# A nanobody against an IS200-like transposase domain

The target is a transposase IS200-like domain-containing protein from a marine sediment metagenome: MPRQKRKLGISKIYHIIARGNERKDIFLDDEDKNKFIQIITNKKKKNEYTLYAYCLMNNHLHLLLKEEEDNISRVMRRINTAYAYYFNKKYNRIGHVFQNRFRSEPVENDRYLISLVRYIHNNPVKAAT

The starting binder is a nanobody (VHH) of 126 residues: QVQLVESGGGPVEAGGSLRLSCAASGRTSDIFLMAWFRQAPGKEREFLSVLLLPVNRTSIADSVKGRFTMSRDPAKITVYLQMNGLKPEDTAVYYCAALLSVNGVVPLGQGNSLDWGQGTQVTVSS

A model of the two together, with the target as the first chain:
Amino acid sequence: MPRQKRKLGISKIYHIIARGNERKDIFLDDEDKNKFIQIITNKKKKNEYTLYAYCLMNNHLHLLLKEEEDNISRVMRRINTAYAYYFNKKYNRIGHVFQNRFRSEPVENDRYLISLVRYIHNNPVKAAT
Amino acid sequence: QVQLVESGGGPVEAGGSLRLSCAASGRTSDIFLMAWFRQAPGKEREFLSVLLLPVNRTSIADSVKGRFTMSRDPAKITVYLQMNGLKPEDTAVYYCAALLSVNGVVPLGQGNSLDWGQGTQVTVSS
């Protein structure tokens, strides 16, 4: 199967959105969110990718991520697979936790930056997209 | 902690220009983004522009696009707001803000808040 072409970013920094399969919740408690954070911060190598920001919602997540030595598709596949194993084991499930495809947008899109700052200013305690 | 000090405000005639500066000190290596806001009397604080430091990219709010430009000093954490074609409606206190990372990462929705400067008054006379 040919690789899906993603939008090119000069800086290799992407806003990534991953969503639960059938829009189901992927985080049911704080332990689940903490496990995901552990997975995205526990790299095999220091320079695989750089994580700048994250927002974990009940049925989807956002990452601001720089592509380094590994490409973001392989990074996301590894992260999602590790989390799905944890989630399925904890909740006695079989099958996909995430939709097969994540969305990515290069950060060079000015609307993302404006939206991020407005969000933080208006909602200093809560995260939403 | 980061301290932000705005300067360069003051009176200006309509059609004129000002350049605001915001000097950051303290934990400047932790700054993820810097932004300019303004607040006119009786109004809510209005977003104007943002600089994302890891990529050195700026974005300008539509309301001031074409008149205002954000930039930085490449040698230090100082950002500027160049304001051209000033109008009486631009009269406001102008604020600099910063968002800090934690261990190089911003956990959004985890008690994030902007650190603010004290503001600098811009008064545009007709």
């Amino acid at each position: 199967m040919p690789r899906q072409k993603r939008k090119l970013g000069i800086s290799k920094i992407y806003h990534i959105i991953a969503r639960g399969n059938e829009r189901k919740d992927i985080f049911l408690d704080d332990e689940d969110k903490n496990k995901f954070i552990q997975i995205i911060t526990n790299k095999k190598k220091k320079n695989e990718y750089t994580l700048y920001a994250y927002c974990l919602m009940n049925n989807h997540l956002h990452l601001l991520l720089k592509e380094e030595e590994d490409n973001i598709s392989r990074v996301m596949r590894r992260i999602n697979t590790a989390y799905a194993y944890y989630f399925n084991k904890k909740y006695n499930r079989i099958g996909h936790v995430f939709q097969n495809r994540f969305r990515s947008e290069p950060v060079e899109n000015d609307r993302y930056l404006i939206s991020l700052v407005r969000y933080i200013h208006n909602n200093p305690v809560k995260a939403a997209t | 902690q980061v301290q932000l000090v705005e300067s360069g405000g003051g009176p200006v005639e309509a059609g004129g220009s000002l350049r605001l500066s915001c000097a950051a000190s303290g934990r400047t290596s932790d700054i993820f983004l810097m932004a300019w806001f303004r607040q006119a009397p009786g109004k809510e604080r209005e977003f104007l522009s943002v600089l994302l430091l890891p990529v050195n990219r700026t974005s300008i709010a539509d309301s001031v696009k074409g008149r205002f430009t954000m930039s930085r000093d490449p040698a230090k954490i100082t950002v500027y707001l160049q304001m051209n074609g000033l109008k009486p409606e631009d009269t406001a206190v102008y604020y600099c803000a910063a968002l800090l990372s934690v261990n190089g990462v911003v956990p959004l929705g985890q008690g994030n808040s902007l650190d603010w400067g004290q503001g600098t008054q811009v008064t545009v006379s007709s």

Numbering is sequential along each chain and follows no antibody scheme. Nothing here is measured in a lab: the structures are computed, and so is every outcome.

The site combines a target strand, Leu51 to Leu56, with a largely hydrophobic helical face around Leu113, Val117, Ile120 and His121. The binder's CDR3 runs along the strand, with Val106 and Leu108 hydrogen bonding to it backbone to backbone. Binder framework residues, including Phe37 and Phe47, cover the helix, while CDR2 reaches the target's Ile13, Glu108 and Asp110.

Each round starts from the best design so far and is compared with it.

## CDR2 and the ends of the helical face

Round 1 makes the change R57H, and the model expects improved binding. The binder's Arg57 forms a salt bridge with the target's Asp110 and a hydrogen bond to the backbone of Glu108, whereas His57 only rests against Glu108. The contacts do not explain the gain, though it suggests that this salt bridge is dispensable. R57H is carried forward.

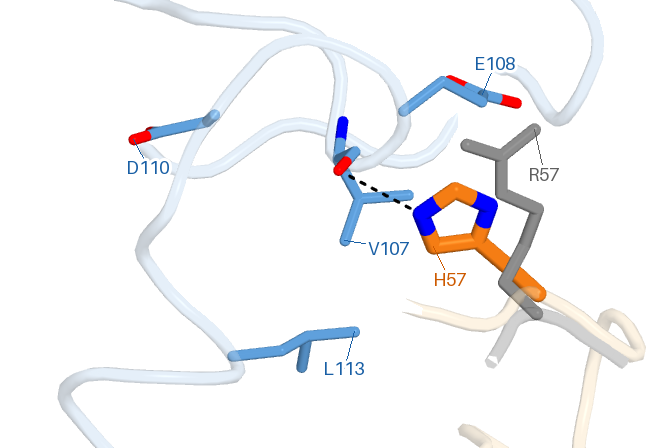
R57H near the target's Glu108 and Asp110, with the old side chain in gray, the new one in orange and target residues in blue. Here and below, any dashes link polar atoms that lie close in one sampled model; the description keeps to bonds found in a majority of the models.

In round 2, predicted binding after S113N remains comparable. The binder's Ser113, in CDR3, only grazes the target's Ile120 and Pro124. The longer Asn113 reaches target Val125 and hydrogen bonds to its backbone, but an exposed bond like this may do little more than replace one with water. Ser113 stays.

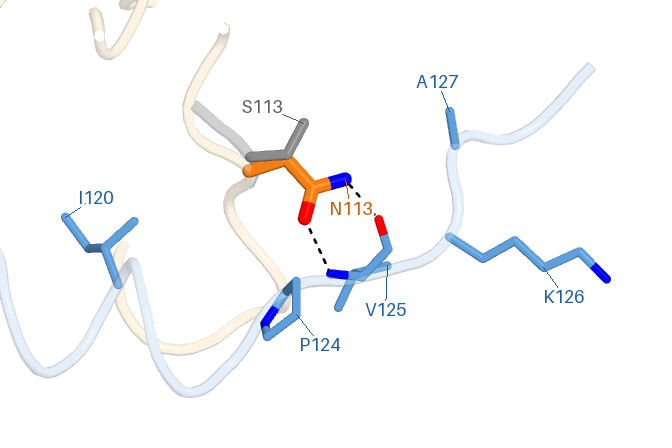
S113N beside the target's Ile120, Pro124 and Val125.

## CDR1 and CDR3 across the strand and helix

Round 3 applies F32L, P107W, N112M and L114Y, and modelled binding is reduced. The binder's Trp107 extends from target Tyr54 to Ile37 and Leu56, and its Tyr114 adds a hydrogen bond to the backbone of target Val117. However, binder Leu32 no longer reaches target Leu64, and Met112 sits more loosely against target Ile120 than asparagine does. These losses may outweigh the gains, but no single change can be blamed and none is kept.

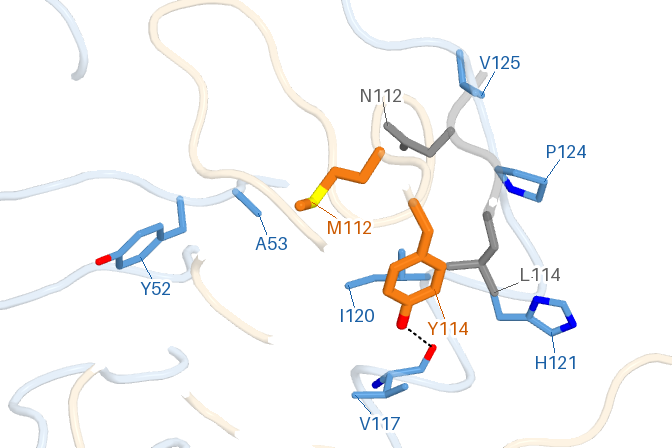
L114Y and N112M near the target's Val117, Ile120 and His121.

Given F32M, L108V, S113V and L114V in round 4, the model expects greatly diminished binding. It finds no reliable pose, so there are no new contacts to read. In the best design so far, the binder's Leu108 bridges strand and helix, touching the target's Tyr54, Cys55, Leu116 and Ile120, while binder Leu114 covers Ile120 and His121. Shortening both to valine plausibly leaves hydrophobic gaps, although the other changes may contribute. The set is dropped.

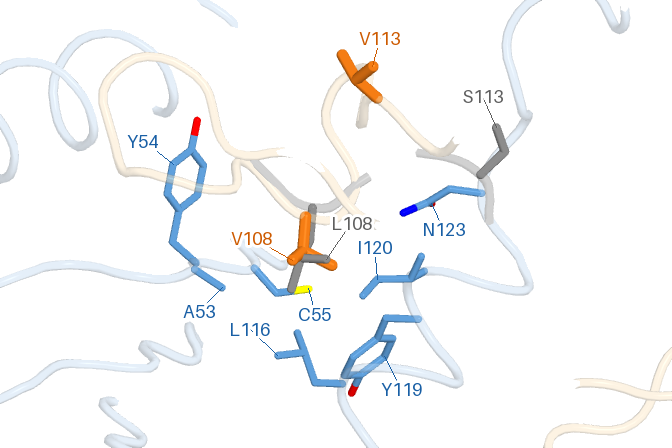
L108V and S113V with the target's Tyr54, Cys55, Leu116 and Ile120.

In round 5, predicted binding after F32I, A35E, P54S and G109Y deteriorates sharply, again without a trustworthy pose. The binder's Ala35 lies just beside target Val117, a greasy setting for a glutamate. Binder Phe32 and Pro54 both lean on target Tyr52, and Gly109, which has no steady contact, may lack room for a ring. Any of these could be responsible, and all are discarded.

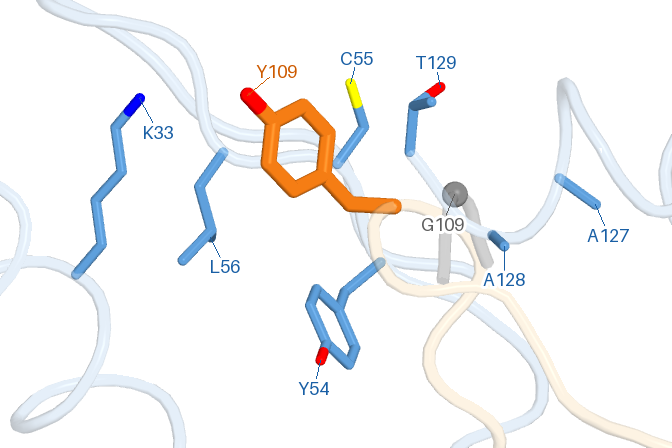
G109Y near the target's Tyr54, Cys55 and Leu56.

## CDR2 and CDR3 against the helix and strand

With S59M applied in round 6, binding is predicted to be maintained. The binder's Ser59 touches target Ile114, and Met59 reaches Leu113 as well. Methionine suits these hydrophobic neighbours, but the extra contact brings no clear benefit, so serine stays.

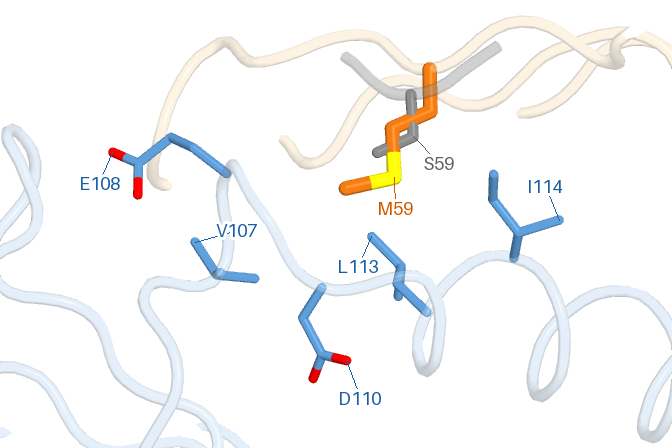
S59M beside the target's Leu113 and Ile114.

Given V50I and L108Y in round 7, the model expects diminished binding. The binder's Ile50 meets the same target residues as valine, Leu113 and Val117. Binder Tyr108 keeps the backbone bond to target Tyr54, but trades packing on Tyr54 and Ile120 for Ala53 and Tyr119. Several framework and loop contacts with the helix also disappear. The ring may be too bulky here, though V50I could share the blame. Neither is kept.

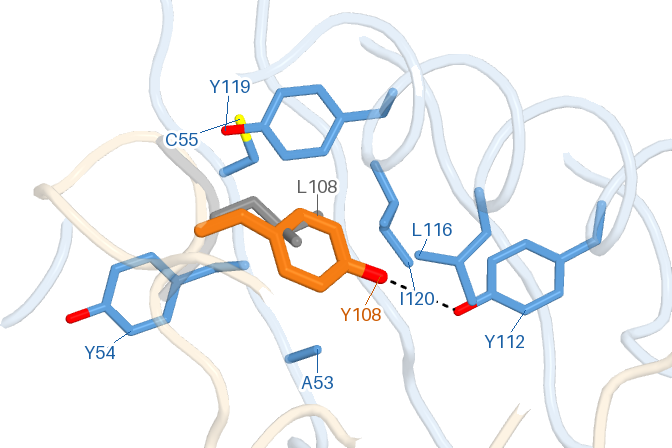
L108Y among the target's Ala53, Cys55, Leu116 and Tyr119.

In round 8, computed binding after P107M remains comparable. Proline and methionine at this binder position both lie against target Tyr54, which suggests that proline's rigid ring is not essential. Pro107 stays.

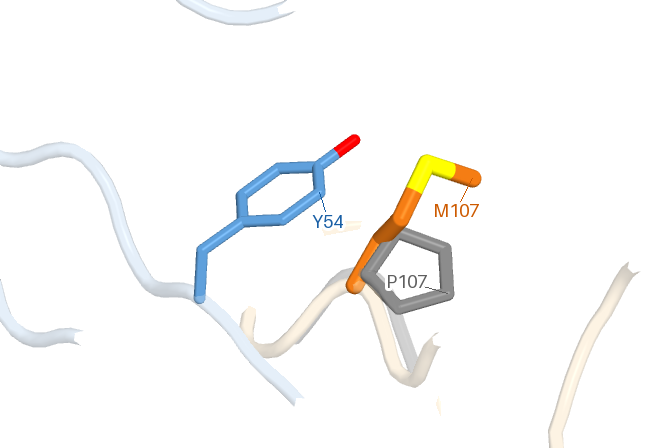
P107M next to the target's Tyr54.

With N112G applied in round 9, predicted binding is reduced. The binder's Asn112 rests on target Ile120, whereas glycine only brushes Asn123 and Val125. New hydrogen bonds elsewhere, to the target's Asp110 and Leu56, do not compensate. Removing the side chain probably uncovers Ile120 and may loosen CDR3, so Asn112 is retained.

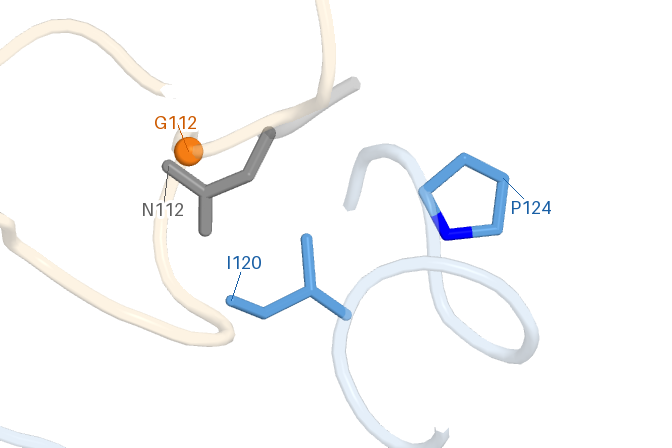
N112G near the target's Ile120 and Pro124.

Given L114F in round 10, the model expects essentially unaltered binding. The binder's Phe114 keeps leucine's contacts with target Ile120 and His121 and adds Val117. The helix appears to accommodate the ring without rewarding it on its own, and the change is not adopted in this round.

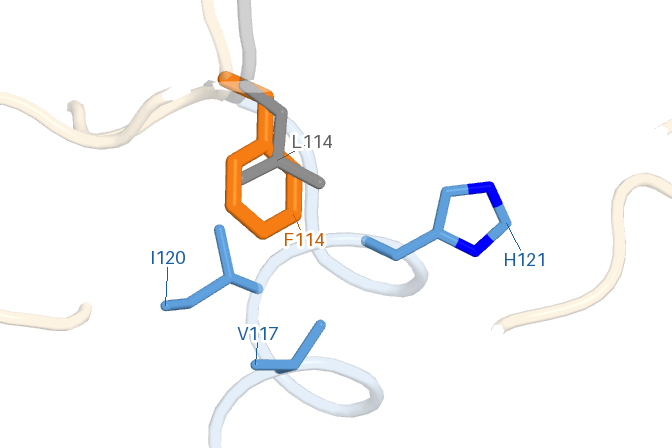
L114F against the target's Val117, Ile120 and His121.

## The strand edge and the loops around it

In round 11, predicted binding after L33I, A35Y, P107G and L108D deteriorates severely, and the model cannot place the binder with confidence. Aspartate at binder position 108 would put a charge into the hydrophobic space by target Leu116 and Ile120, which is usually costly. Binder Tyr35 may also crowd target Val117, where Leu33 normally sits, and Gly107 has no side chain to offer target Tyr54. These possibilities cannot be separated, and the set is dropped.

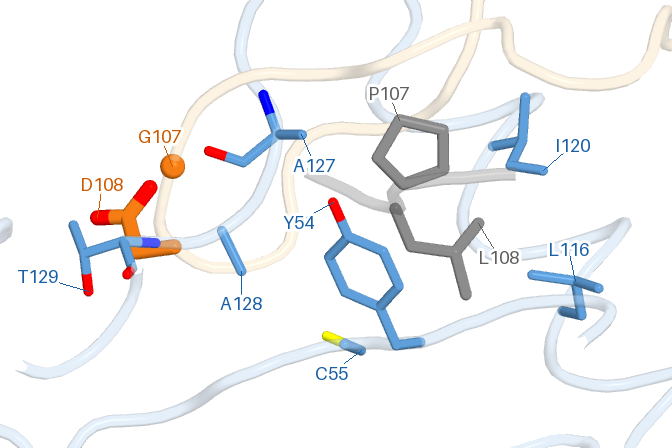
L108D and P107G laid onto the earlier design's pose, near the target's Tyr54, Cys55, Leu116 and Ile120.

With H57R and G109D applied in round 12, modelled binding is maintained. The binder's restored Arg57 touches target Glu108 without recovering its salt bridge. Binder Asp109, unlike glycine, lies against the target's Cys55 and Leu56 and hydrogen bonds to the Leu56 backbone. Since round 1 favors histidine at 57, a gain from Asp109 may be offsetting a loss from arginine. The pair is not kept.

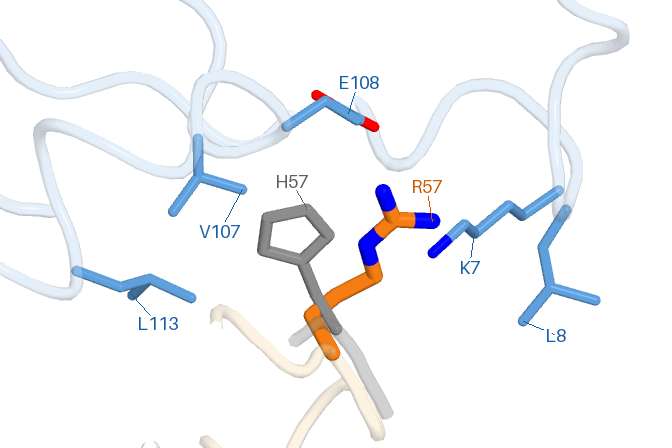
H57R beside the target's Val107, Glu108 and Leu113.

Given V55H and V106F in round 13, the model expects much weaker binding. The binder's His55 keeps target Ile13 but loses Ser11. Binder Phe106 preserves the backbone bonds to target Tyr52 and Tyr54 and adds packing on Tyr52, while nearby Leu108 slips off target Cys55. Crowding along the strand is possible, but these modest shifts do not account for so large a drop. Both changes are discarded.

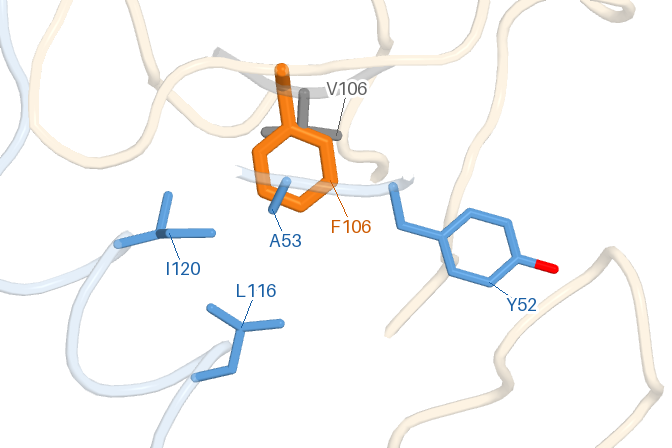
V106F near the target's Tyr52, Ala53, Leu116 and Ile120.

In round 14, predicted binding after G109D and L114F improves. The binder's Asp109 lies along target Tyr54, Cys55 and Leu56 and again bonds to the Leu56 backbone. Binder Phe114 spans target Val117, Ile120 and His121, and framework Arg45 gains a hydrogen bond to that histidine. Because L114F alone is neutral, the gain probably comes from Asp109 or from the two together. Both are carried forward.

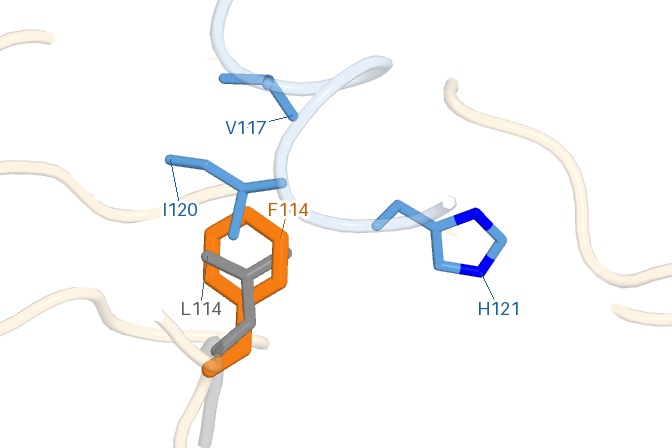
L114F with the target's Val117, Ile120 and His121.

## CDR2 and CDR3 around the rim of the site

With L52Q, L108V, D109S and F114G applied in round 15, predicted binding is greatly reduced and no dependable pose emerges. The binder's Leu52, which touches target Val107 and Leu113, becomes polar. Binder Leu108 and Asp109 are shortened along the strand, and the Phe114 ring is removed from the helix. Weakening so many contacts at once is the likely cause, and nothing is kept.

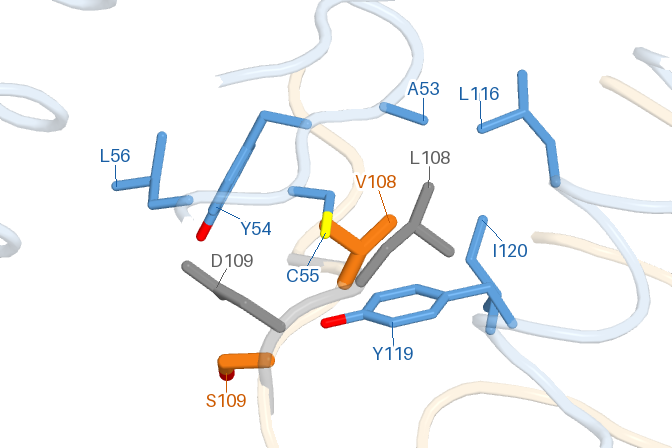
L108V and D109S along the target's Tyr54, Cys55 and Leu56.

Given F32M and Q110F in round 16, the model expects diminished binding. The binder's Met32 keeps target Tyr52 but loses Leu64, and neighbouring Leu33 leaves target Val117, as in round 3. Binder Gln110 only skims target Tyr54, and its replacement finds no steady partner. The Phe32 ring may help position CDR1, though Q110F could also be at fault. Both are dropped.

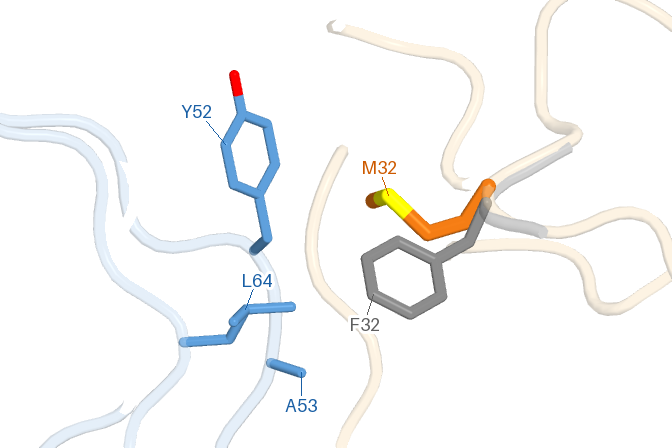
F32M near the target's Tyr52, Ala53 and Leu64.

In round 17, predicted binding after V55D, P107N, G111L and S113Y improves. The binder's Asp55 gives up valine's contacts with target Ser11 and Val107 but keeps Ile13, and gains a salt bridge to Lys66 and a hydrogen bond to Tyr52. Binder Asn107 adds a hydrogen bond to target Tyr54. Binder Leu111 settles against target Asn123, which also gains a bond from the backbone of binder Asn112, while Tyr113 makes only glancing contacts. The new polar pairings plausibly outweigh some lost packing, including that of binder Phe32 on target Leu64, but no change is isolated. All are carried forward.

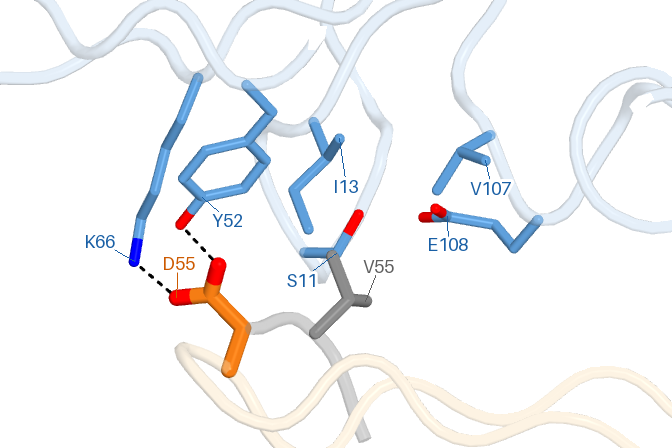
V55D among the target's Ile13, Tyr52 and Lys66.

## The whole interface

The best design overall comes from round 17 and is predicted to bind far better than the start, with a confidently modelled interface. It carries V55D, R57H, P107N, G109D, G111L, S113Y and L114F.

Its sequence is: QVQLVESGGGPVEAGGSLRLSCAASGRTSDIFLMAWFRQAPGKEREFLSVLLLPDNHTSIADSVKGRFTMSRDPAKITVYLQMNGLKPEDTAVYYCAALLSVNGVVNLDQLNYFDWGQGTQVTVSS

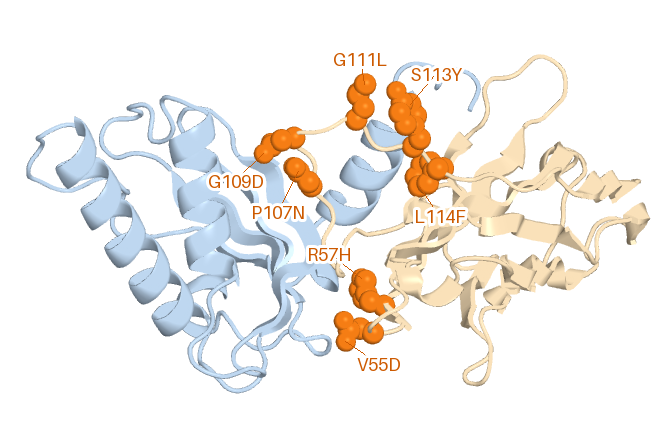
The final complex, with the target in pale blue, the binder in pale orange and side chains that differ from the start as orange spheres.

## What the target wants from a binder

The predictions favor a CDR3 that pairs with the target's strand at Tyr52 and Tyr54, using a compact valine at binder position 106 and leucine at 108. Every variant replacing either fares worse, although always alongside other changes. The target's helix, from Leu113 to His121, is covered by the binder's Leu33, Phe37, Phe47, Val50, Leu99 and Trp116, with leucine or phenylalanine at 114. The predictions also favor keeping binder Phe32 against target Tyr52 and Asn112 against target Ile120.

At the edges, they favor histidine over arginine at binder position 57. As parts of combined changes, they also favor polar side chains with a specific target partner: Asp55 for Lys66 and Tyr52, Asn107 for Tyr54, and Asp109 for the Leu56 backbone. Extra contacts at binder positions 59 and 113 bring little on their own.

The predictions argue against glycine at binder position 112. Less certainly, they argue against rings at 106 and 108, shortened or charged side chains at 108, and bulk or charge in place of the binder's Ala35.